The most distinctive residue of the site was a tyrosine in a loop near the C-terminal end of the target, a DUF1643 domain-containing protein from Cyanophyceae. Several parts of the binder converged on it, while arginines around it gave the surface a strongly positive character. The structures described here were computed models, and the outcomes were likewise judged from predictions about the interface; no binding was measured.

Target sequence: MQRGAVIQGSYRYCLTRCLRSDAPTVAFVMLNPSRADGQQDDPTLRRCIGFAQAWGFGALKVVNLFAYRTAQPKQLRQANDPVGQENDRYIQAAAEQSDRVVVAWGNQGCWRDRNQAVLTLLNNVELYCLGLTQTQQPRHPLYVRGDQCLQKYEI

Starting minibinder: SNEYDDLPPQEAPDVGEEIVAMVEKAAEQIKKSGDKKRHQQDLDYLKPFKKQFNIWKEKVANQ

Co-folded model of the target and the binder:
Amino acid sequence: MQRGAVIQGSYRYCLTRCLRSDAPTVAFVMLNPSRADGQQDDPTLRRCIGFAQAWGFGALKVVNLFAYRTAQPKQLRQANDPVGQENDRYIQAAAEQSDRVVVAWGNQGCWRDRNQAVLTLLNNVELYCLGLTQTQQPRHPLYVRGDQCLQKYEI
Amino acid sequence: SNEYDDLPPQEAPDVGEEIVAMVEKAAEQIKKSGDKKRHQQDLDYLKPFKKQFNIWKEKVANQ
Repeated sequence: MQRGAVIQGSYRYCLTRCLRSDAPTVAFVMLNPSRADGQQDDPTLRRCIGFAQAWGFGALKVVNLFAYRTAQPKQLRQANDPVGQENDRYIQAAAEQSDRVVVAWGNQGCWRDRNQAVLTLLNNVELYCLGLTQTQQPRHPLYVRGDQCLQKYEI
Repeated sequence: SNEYDDLPPQEAPDVGEEIVAMVEKAAEQIKKSGDKKRHQQDLDYLKPFKKQFNIWKEKVANQ
């Protein structure tokens, strides 16, 4: 398995896993990075790999609404620049380089209207999700069954 | 707010137990490999999710 991450200081702009050569790529757009890096997986990433394999993808990219790397939501809200200067560029690149884009940031994605900013950034991209919360946000992978099918995400 | 309350009542137990089982299985495999730092990181990462699920289970049990 090829592994990679773009980490600059406190920010992780992109994480990649290549499971099979010559296979389609799926991008996940989630809330913010936590502990996974170029070498180490975390539970969220393990869930995303499981979904990607079940759906027939052989590579995945992870980008986030906020690039500030923390496992603690309180620290994210206290960061001076939770988004990161390069984050929009990496989100756009991941969408362009992927055969499928899955949004999965959960209910907290509305903080600072970041979900709307990214939806505008990706306005010409067909988006998918793992399901919707009661407030119509795309569900985070840790709150979905492992056999979940992709759904179209309608704005 | 509890993210498990946001699921259909029939799905929330399966999702919560599936996530806990997946992580406990991964943590046990990492423990057997001897990578104690990574094992502890996985346990710490999941504490809030397990707490959320346990709160939800108690809430349902008291109905």

The tyrosine was Y143 of the target. In the starting design it was met by the binder's E3 and Y4 in the N-terminal loop, V15 in helix 1, and F49 and Q52 in helix 2. The target's arginines R35, R46, R47, R139 and R145 lay around it, with P43, L142 and V144 as less polar ground. The binder's D14 and E18 formed salt bridges with target R145 and R47, and its D42 with target R46. The binder's R38, however, lay close to R46 with the same charge.

The first step combined L7N, in the N-terminal loop, with R38M, in helix 2. A large predicted loss followed, and the starting design remained the best design so far. L7 had packed against target R139, and R38 had sat near target R46. The model did not place the variant with confidence, so its new contacts could not be read. One possible reason is that asparagine, being polar, replaced leucine's nonpolar contact.

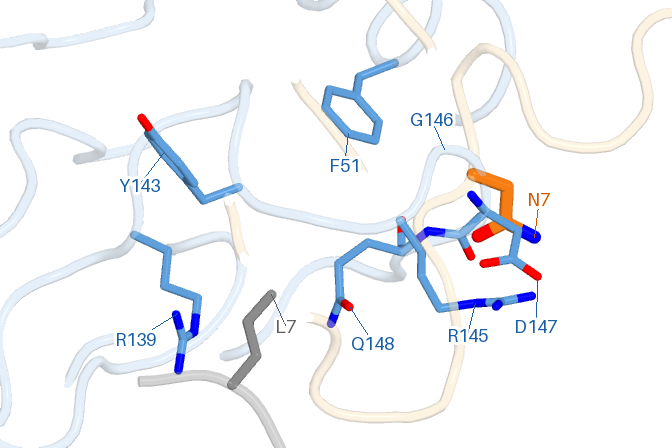
L7N on the binder, with the old side chain in gray, the new one in orange and target residues including R139, Y143 and R145 in blue. These views use one predicted model apiece and draw its polar contacts as dashes; the text counts only contacts that most of the models share.

Next came V23R in helix 1 and R38K in helix 2. The pair was predicted to destabilize the complex strongly, and it was dropped. V23 had rested on target P43, while R38K kept a positive charge at a position facing target R46. Again the placement was too uncertain to show what replaced these contacts. A charged arginine was probably a poor substitute for valine against proline.

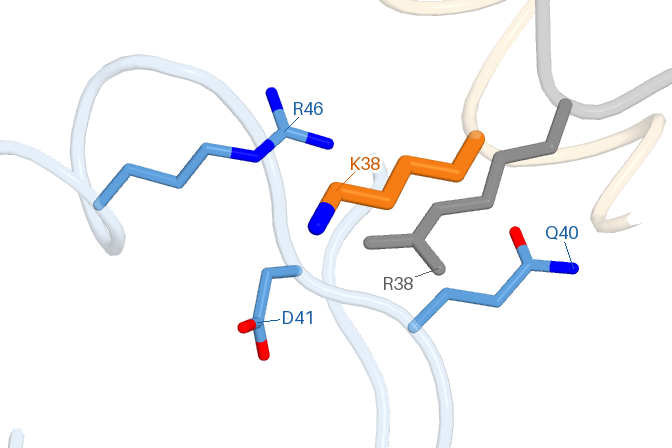
R38K on the binder, shown with target residues Q40, D41 and R46.

The following step changed two positions in helix 2, R38E and D42Y. Here the predicted gain was large, and both changes were carried forward. E38 no longer set a positive charge near target R46 and packed on target Q40. Y42 gave up the salt bridge of D42 with R46, but made hydrogen bonds to R46 and to the backbone of target D41, and packed on target D42, P43 and R46. The binder's F49 also reached P43. Relief of the repulsion at position 38 may have helped, though the two changes were not separated.

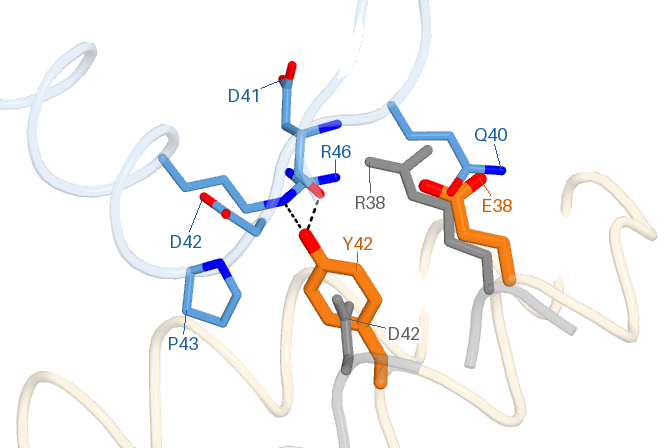
R38E and D42Y on the binder, shown with target residues Q40, D41, D42, P43 and R46.

V15A in helix 1 and Q41R in helix 2 were then made on that design. They brought a large predicted loss and were not kept. V15 had packed on target Y143, V144 and R145; A15 kept only V144. At position 41, a slight contact with target Q40 became a slight one with R35. The binder's Y45 lost its packing on R35, and F49 its packing on P43 and L142. Alanine's smaller side chain probably explains the thinner contact at position 15, but not necessarily the whole loss.

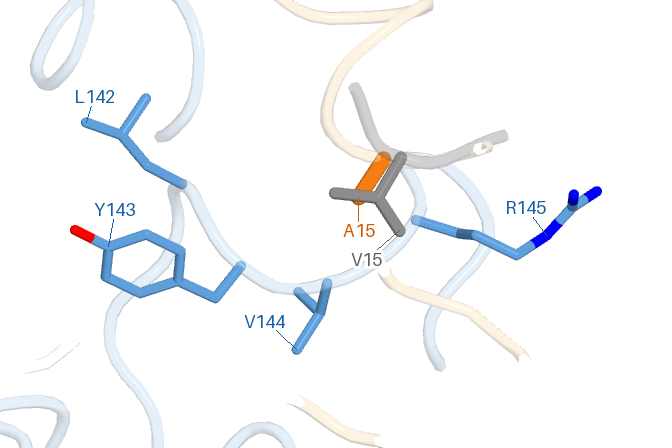
V15A on the binder, shown with target residues L142, Y143, V144 and R145.

P8F, in the loop, and A26L, in helix 1, were tried together. The complex was predicted to be much less stable, so the best design so far stood. P8 had made only marginal contact with target R139, and A26 had packed on target R46. No reliable arrangement emerged for the larger side chains, and the contacts do not explain the result.

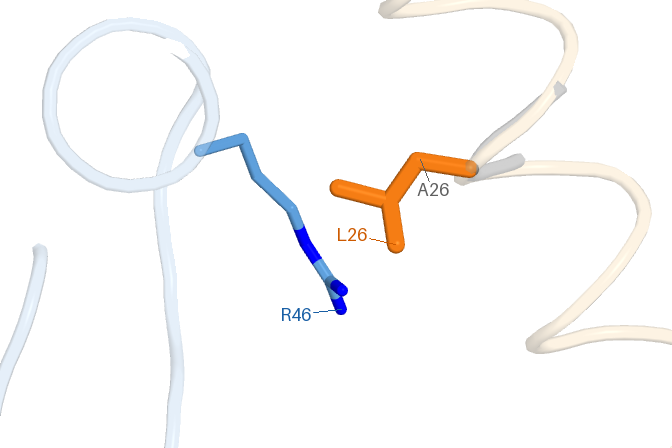
A26L on the binder, shown with target residue R46.

In the next step, D6S changed the loop and Y42D restored the original aspartate in helix 2. This was a plain predicted gain, and both changes were kept. S6 retained the hydrogen bond to target N107 and formed a backbone-to-backbone hydrogen bond with Q134, while giving up D6's packing on T133 and Q134 and its backbone hydrogen bond to R139. D42 exchanged the tyrosine's contacts for salt bridges with target R35 and R46, still packing on P43. Elsewhere, the binder's L7 gained a backbone hydrogen bond to Q134, E11 a salt bridge with R139, and E18 packing on R145; V15, I19 and M22 each lost a contact. An acid between two arginines suits their charge, though D6S may have contributed as well.

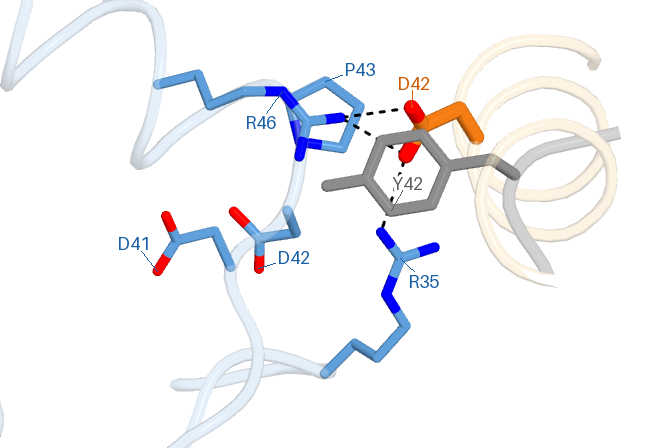
Y42D on the binder, shown with target residues R35, D41, D42, P43 and R46.

V15I and G16L, neighbors in helix 1, followed. The predicted loss was large, and neither was kept. I15 still packed on target Y143 and V144 and added R145, whereas position 16 had no steady target contact before or after. The binder's L7 lost its backbone hydrogen bond to Q134, and I19 its packing on L142. These losses fit a weaker interface, but do not show which change caused it.

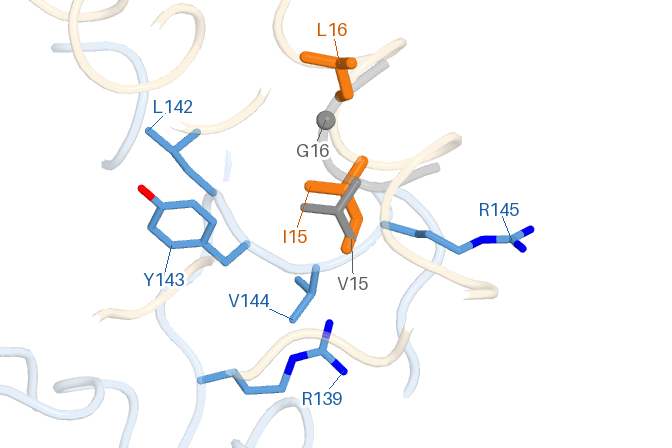
V15I and G16L on the binder, shown with target residues R139, L142, Y143, V144 and R145.

V15I appeared again, this time with S6D in the loop. The prediction was essentially level, and the best design so far was left as it was. D6 kept the hydrogen bond to target N107, packed on T133 and Q134, and hydrogen-bonded to the backbone of Q134. I15 again reached R145 as well as Y143 and V144. A backbone hydrogen bond to Q134 passed from the binder's L7 to its D5. Since V15I was tolerated here, G16L is the likelier source of the preceding loss, though that remains an inference.

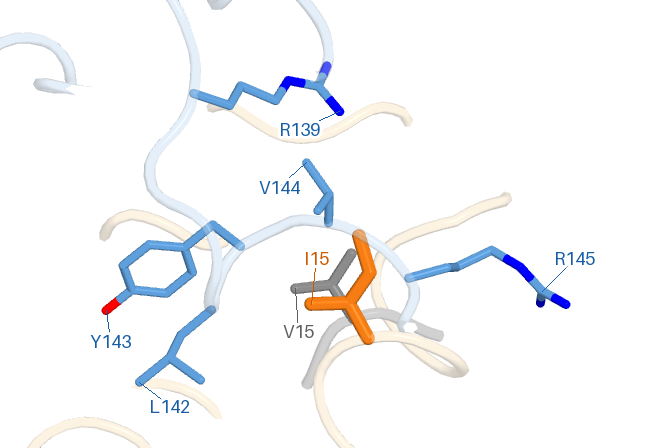
V15I on the binder, shown with target residues R139, L142, Y143, V144 and R145.

E18S in helix 1 was paired with Y45W in helix 2. Together they were predicted to destabilize the complex severely, and they were discarded. E18 had held a salt bridge with target R47, packed on R145 and hydrogen-bonded to the backbone of G146. Y45 had packed on target D42 and P43 and hydrogen-bonded to T44. The variant's pose was not trustworthy enough to compare. Serine, having no charge, could not have kept the salt bridge, which may be part of the reason.

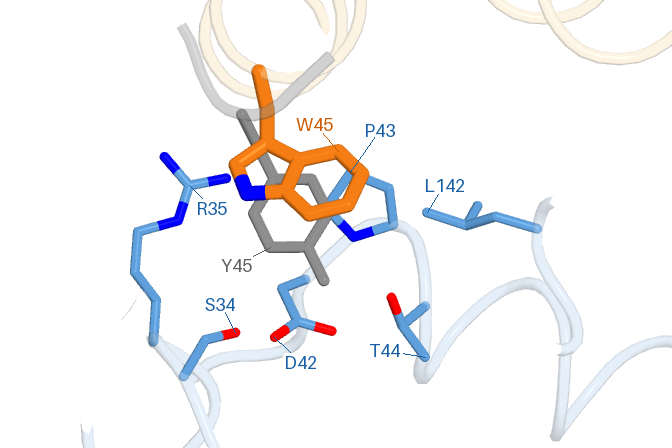
Y45W on the binder, shown with target residues S34, R35, D42, P43, T44 and L142.

Y4R, in the loop, and E38K, in helix 2, came next. The result was a large predicted loss, and the design was not updated. Y4 had packed on target Y143; R4 turned to N107, packing on it and forming a backbone hydrogen bond. E38, by now in a salt bridge with target R46, gave way to a lysine of like charge. The binder's E3 lost Y143 and S6 lost its hydrogen bond to N107; I19 exchanged L142 for Y143, and P8 gained packing on R139. Renewed repulsion at R46 probably counted against the pair.

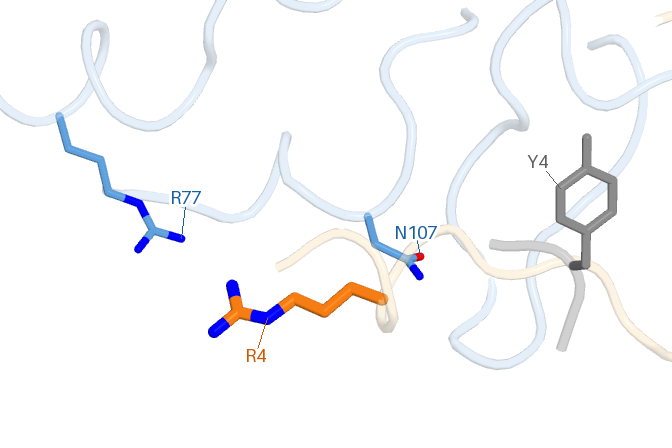
Y4R on the binder, shown with target residues R77 and N107.

E3K in the loop and E38I in helix 2 were introduced together. They too were predicted to weaken binding greatly, and they were not carried forward. K3 kept only a faint contact with target Y143, where E3 had packed. I38 had no steady target contact in place of the salt bridge with R46. The binder's L7 also lost Y143, and I19 lost L142. Isoleucine cannot pair with an arginine's charge, a plausible contribution to the loss.

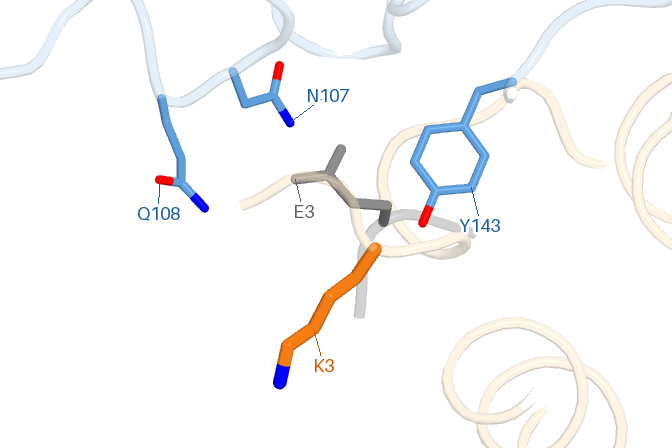
E3K on the binder, shown with target residues N107, Q108 and Y143.

The next pair was M22R in helix 1 and Q41P in helix 2. Its predicted effect was a heavy loss, leaving the best design so far in place. M22 had packed on target L142. Q41 had packed on target R35, formed a backbone hydrogen bond to it, and hydrogen-bonded to Q40. The new contacts could not be modelled confidently. Arginine's charge was probably ill suited to a position resting on leucine.

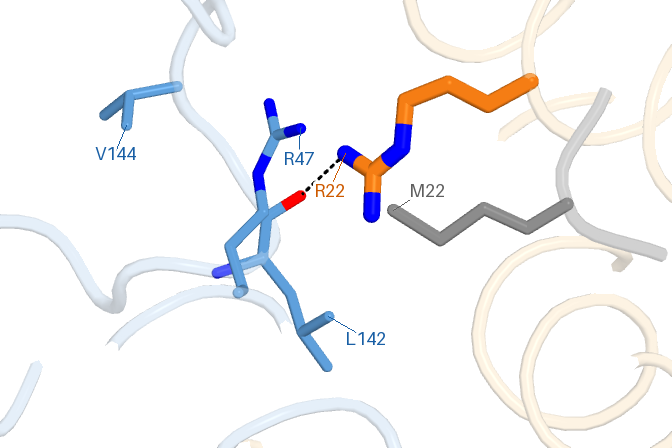
M22R on the binder, shown with target residues R47, L142 and V144.

E11R in helix 1 and L46H in helix 2 were then tested. A large predicted loss ruled them out. E11 had formed a salt bridge with target R139, and L46 had packed on P43; no dependable pose showed what took their place. Putting a positive charge opposite R139 would be expected to replace attraction with repulsion.

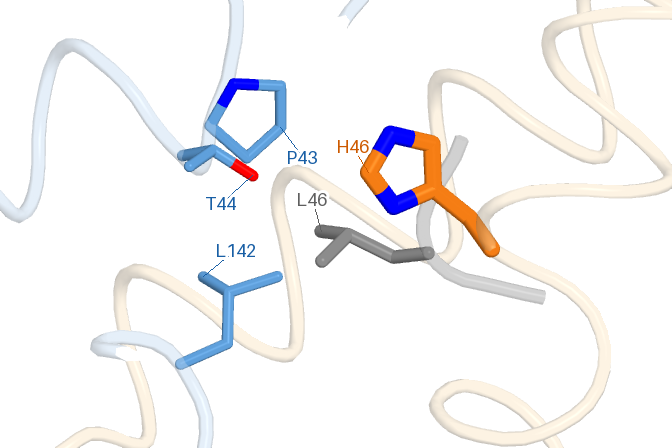
L46H on the binder, shown with target residues P43, T44 and L142.

Two changes in helix 2, Q41L and Q52W, made up the following step. The complex was predicted to be far less stable, and both were set aside. L41 kept the packing on target R35 and the backbone hydrogen bond to it, but lost the hydrogen bond to Q40. W52 packed on target Y143 where Q52 had hydrogen-bonded to it. The binder's E3 gained a hydrogen bond to the backbone of N107, while I19 lost L142. The loss of polar side-chain contacts may have mattered at both positions.

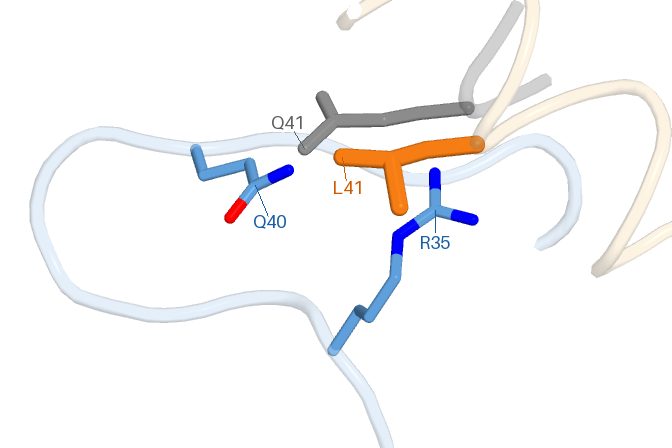
Q41L on the binder, shown with target residues R35 and Q40.

E11Q and V15Y were both made in helix 1. They produced a large predicted loss, and the earlier residues stayed. Q11 had no steady target contact, so the salt bridge with R139 was gone. Y15 packed on target Y143 and V144 and also on R145. The binder's L7 lost its backbone hydrogen bond to Q134, and E38 its salt bridge with R46. Neutral glutamine could not replace the charge of E11, and the wider contact of Y15 did not make up for these losses.

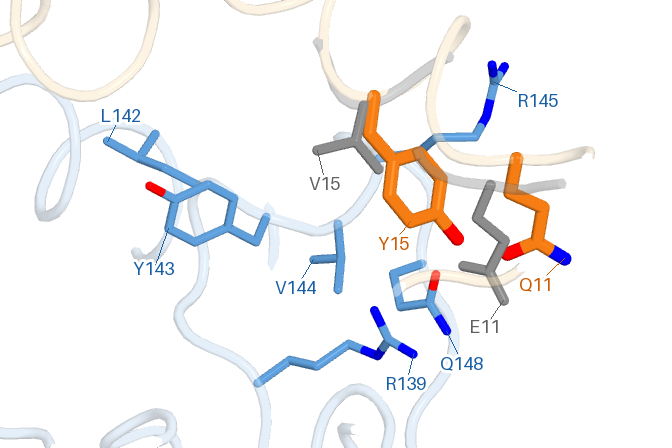
V15Y and E11Q on the binder, shown with target residues R139, L142, Y143, V144, R145 and Q148.

E18Y in helix 1 joined E38M in helix 2. The step ended in a large predicted loss and was rejected. Y18 packed on target R47 but lost the salt bridge and the contacts with R145 and G146. M38 packed on target R35 and Q40 without the salt bridge to R46. The whole binder shifted: S6 exchanged its hydrogen bonds to N107 and Q134 for packing on Q134 and a hydrogen bond to R139, L7 lost its backbone hydrogen bond to Q134, and E11 packed on R145. Removing two acids that faced arginines is a likely reason.

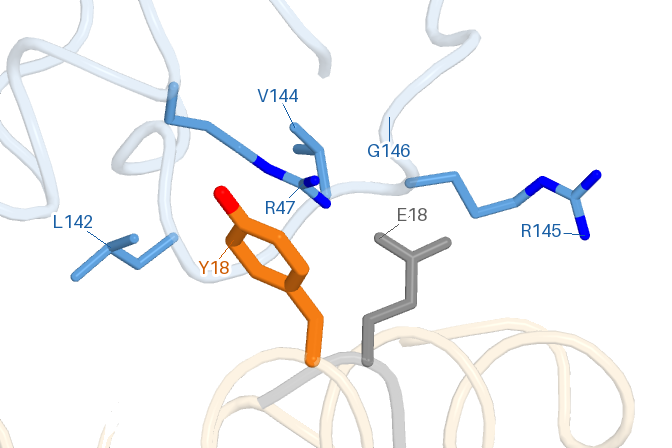
E18Y on the binder, shown with target residues R47, L142, V144, R145 and G146.

E18V in helix 1 was combined with Q41S in helix 2. This was a plain predicted loss, smaller than most, and the best design so far was unchanged. V18 only grazed target R47, V144 and G146. S41 kept the backbone hydrogen bond to R35 and added one from its side chain, but lost the packing there and the hydrogen bond to Q40. The binder's M22 gained packing on R47, while L7 lost Y143. Valine's lack of charge probably accounts for part of the loss.

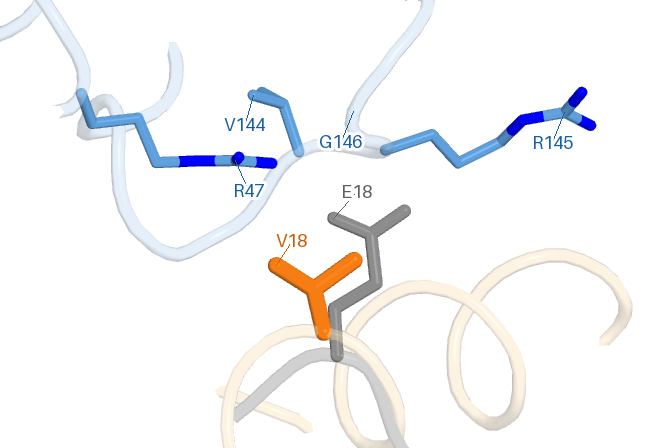
E18V on the binder, shown with target residues R47, V144, R145 and G146.

M22E in helix 1 and Y45I in helix 2 were made together. They were predicted to destabilize the complex by a large margin and were not adopted. E22 formed a salt bridge with target R47 but lost the packing on L142. I45 packed on target R35, D42 and P43 without Y45's hydrogen bond to T44. The binder's S6 traded its hydrogen bonds to N107 and Q134 for packing on T133 and Q134 and a backbone hydrogen bond to R139, and L7 lost its backbone hydrogen bond to Q134. Isoleucine has no polar side-chain group to hold T44, which may have contributed; the new salt bridge did not compensate.

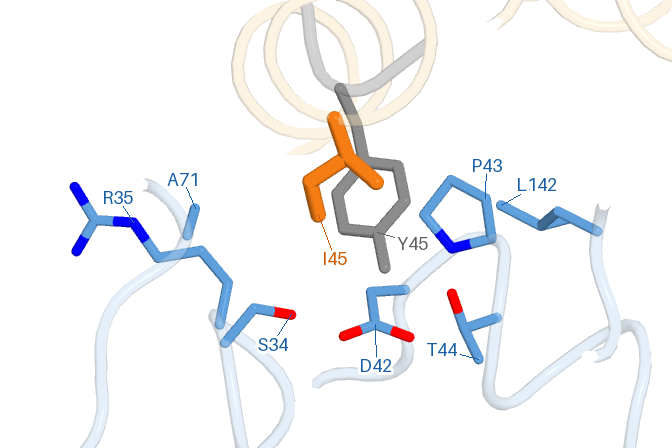
Y45I on the binder, shown with target residues S34, R35, D42, P43, T44, A71 and L142.

The overall best was therefore the design that took up D6S and Y42D. It differed from the starting design only by D6S and R38E, and was predicted to bind far better.

Best design: SNEYDSLPPQEAPDVGEEIVAMVEKAAEQIKKSGDKKEHQQDLDYLKPFKKQFNIWKEKVANQ

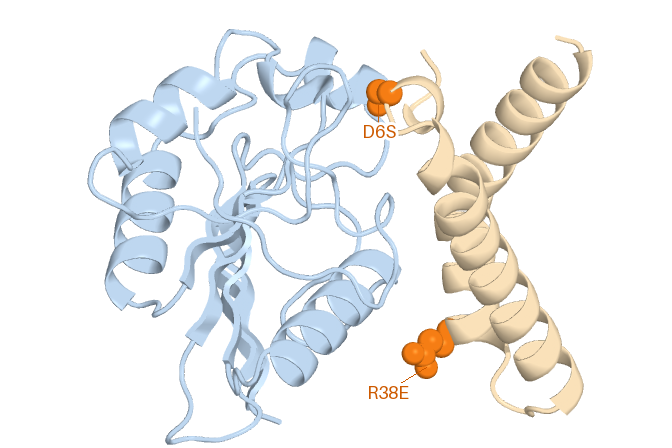
The whole complex, with the target in pale blue, the binder in pale orange, and the side chains that differ from the starting design as orange spheres.

Taken together, the predictions favored a binder that answers the target's arginines with acids. In the best design, E11 faced R139, D14 faced R145, E18 faced R47, E38 faced R46, and D42 lay between R35 and R46. Every replacement tried at E11, E18 and E38 was predicted to lose, whether positive, neutral polar or nonpolar, although each was made alongside another change. Position 42 was less strict: tyrosine belonged to one improved design, and aspartate to a better one.

Around Y143 and L142, the predictions favored nonpolar or aromatic side chains. Y4 and F49 packed on Y143, and M22 on L142; Y4R, M22R and M22E all fell in losing steps. Valine suited position 15, and isoleucine was tolerated there, whereas alanine and tyrosine appeared only in losing pairs. Against P43, L46 supplied nonpolar contact, and Y45 combined packing with a hydrogen bond to T44; neither tryptophan nor isoleucine replaced Y45 successfully in the pairs tried. Q41, beside R35 and Q40, and Q52, beside Y143, were best left as glutamine, while position 6 accepted serine or aspartate.

What the predictions advise against is positive charge facing the arginines, charge in place of the nonpolar contact with L142, and the exchange of an acid for mere bulk. Most changes were tested in pairs, so the advice for any single position remains provisional.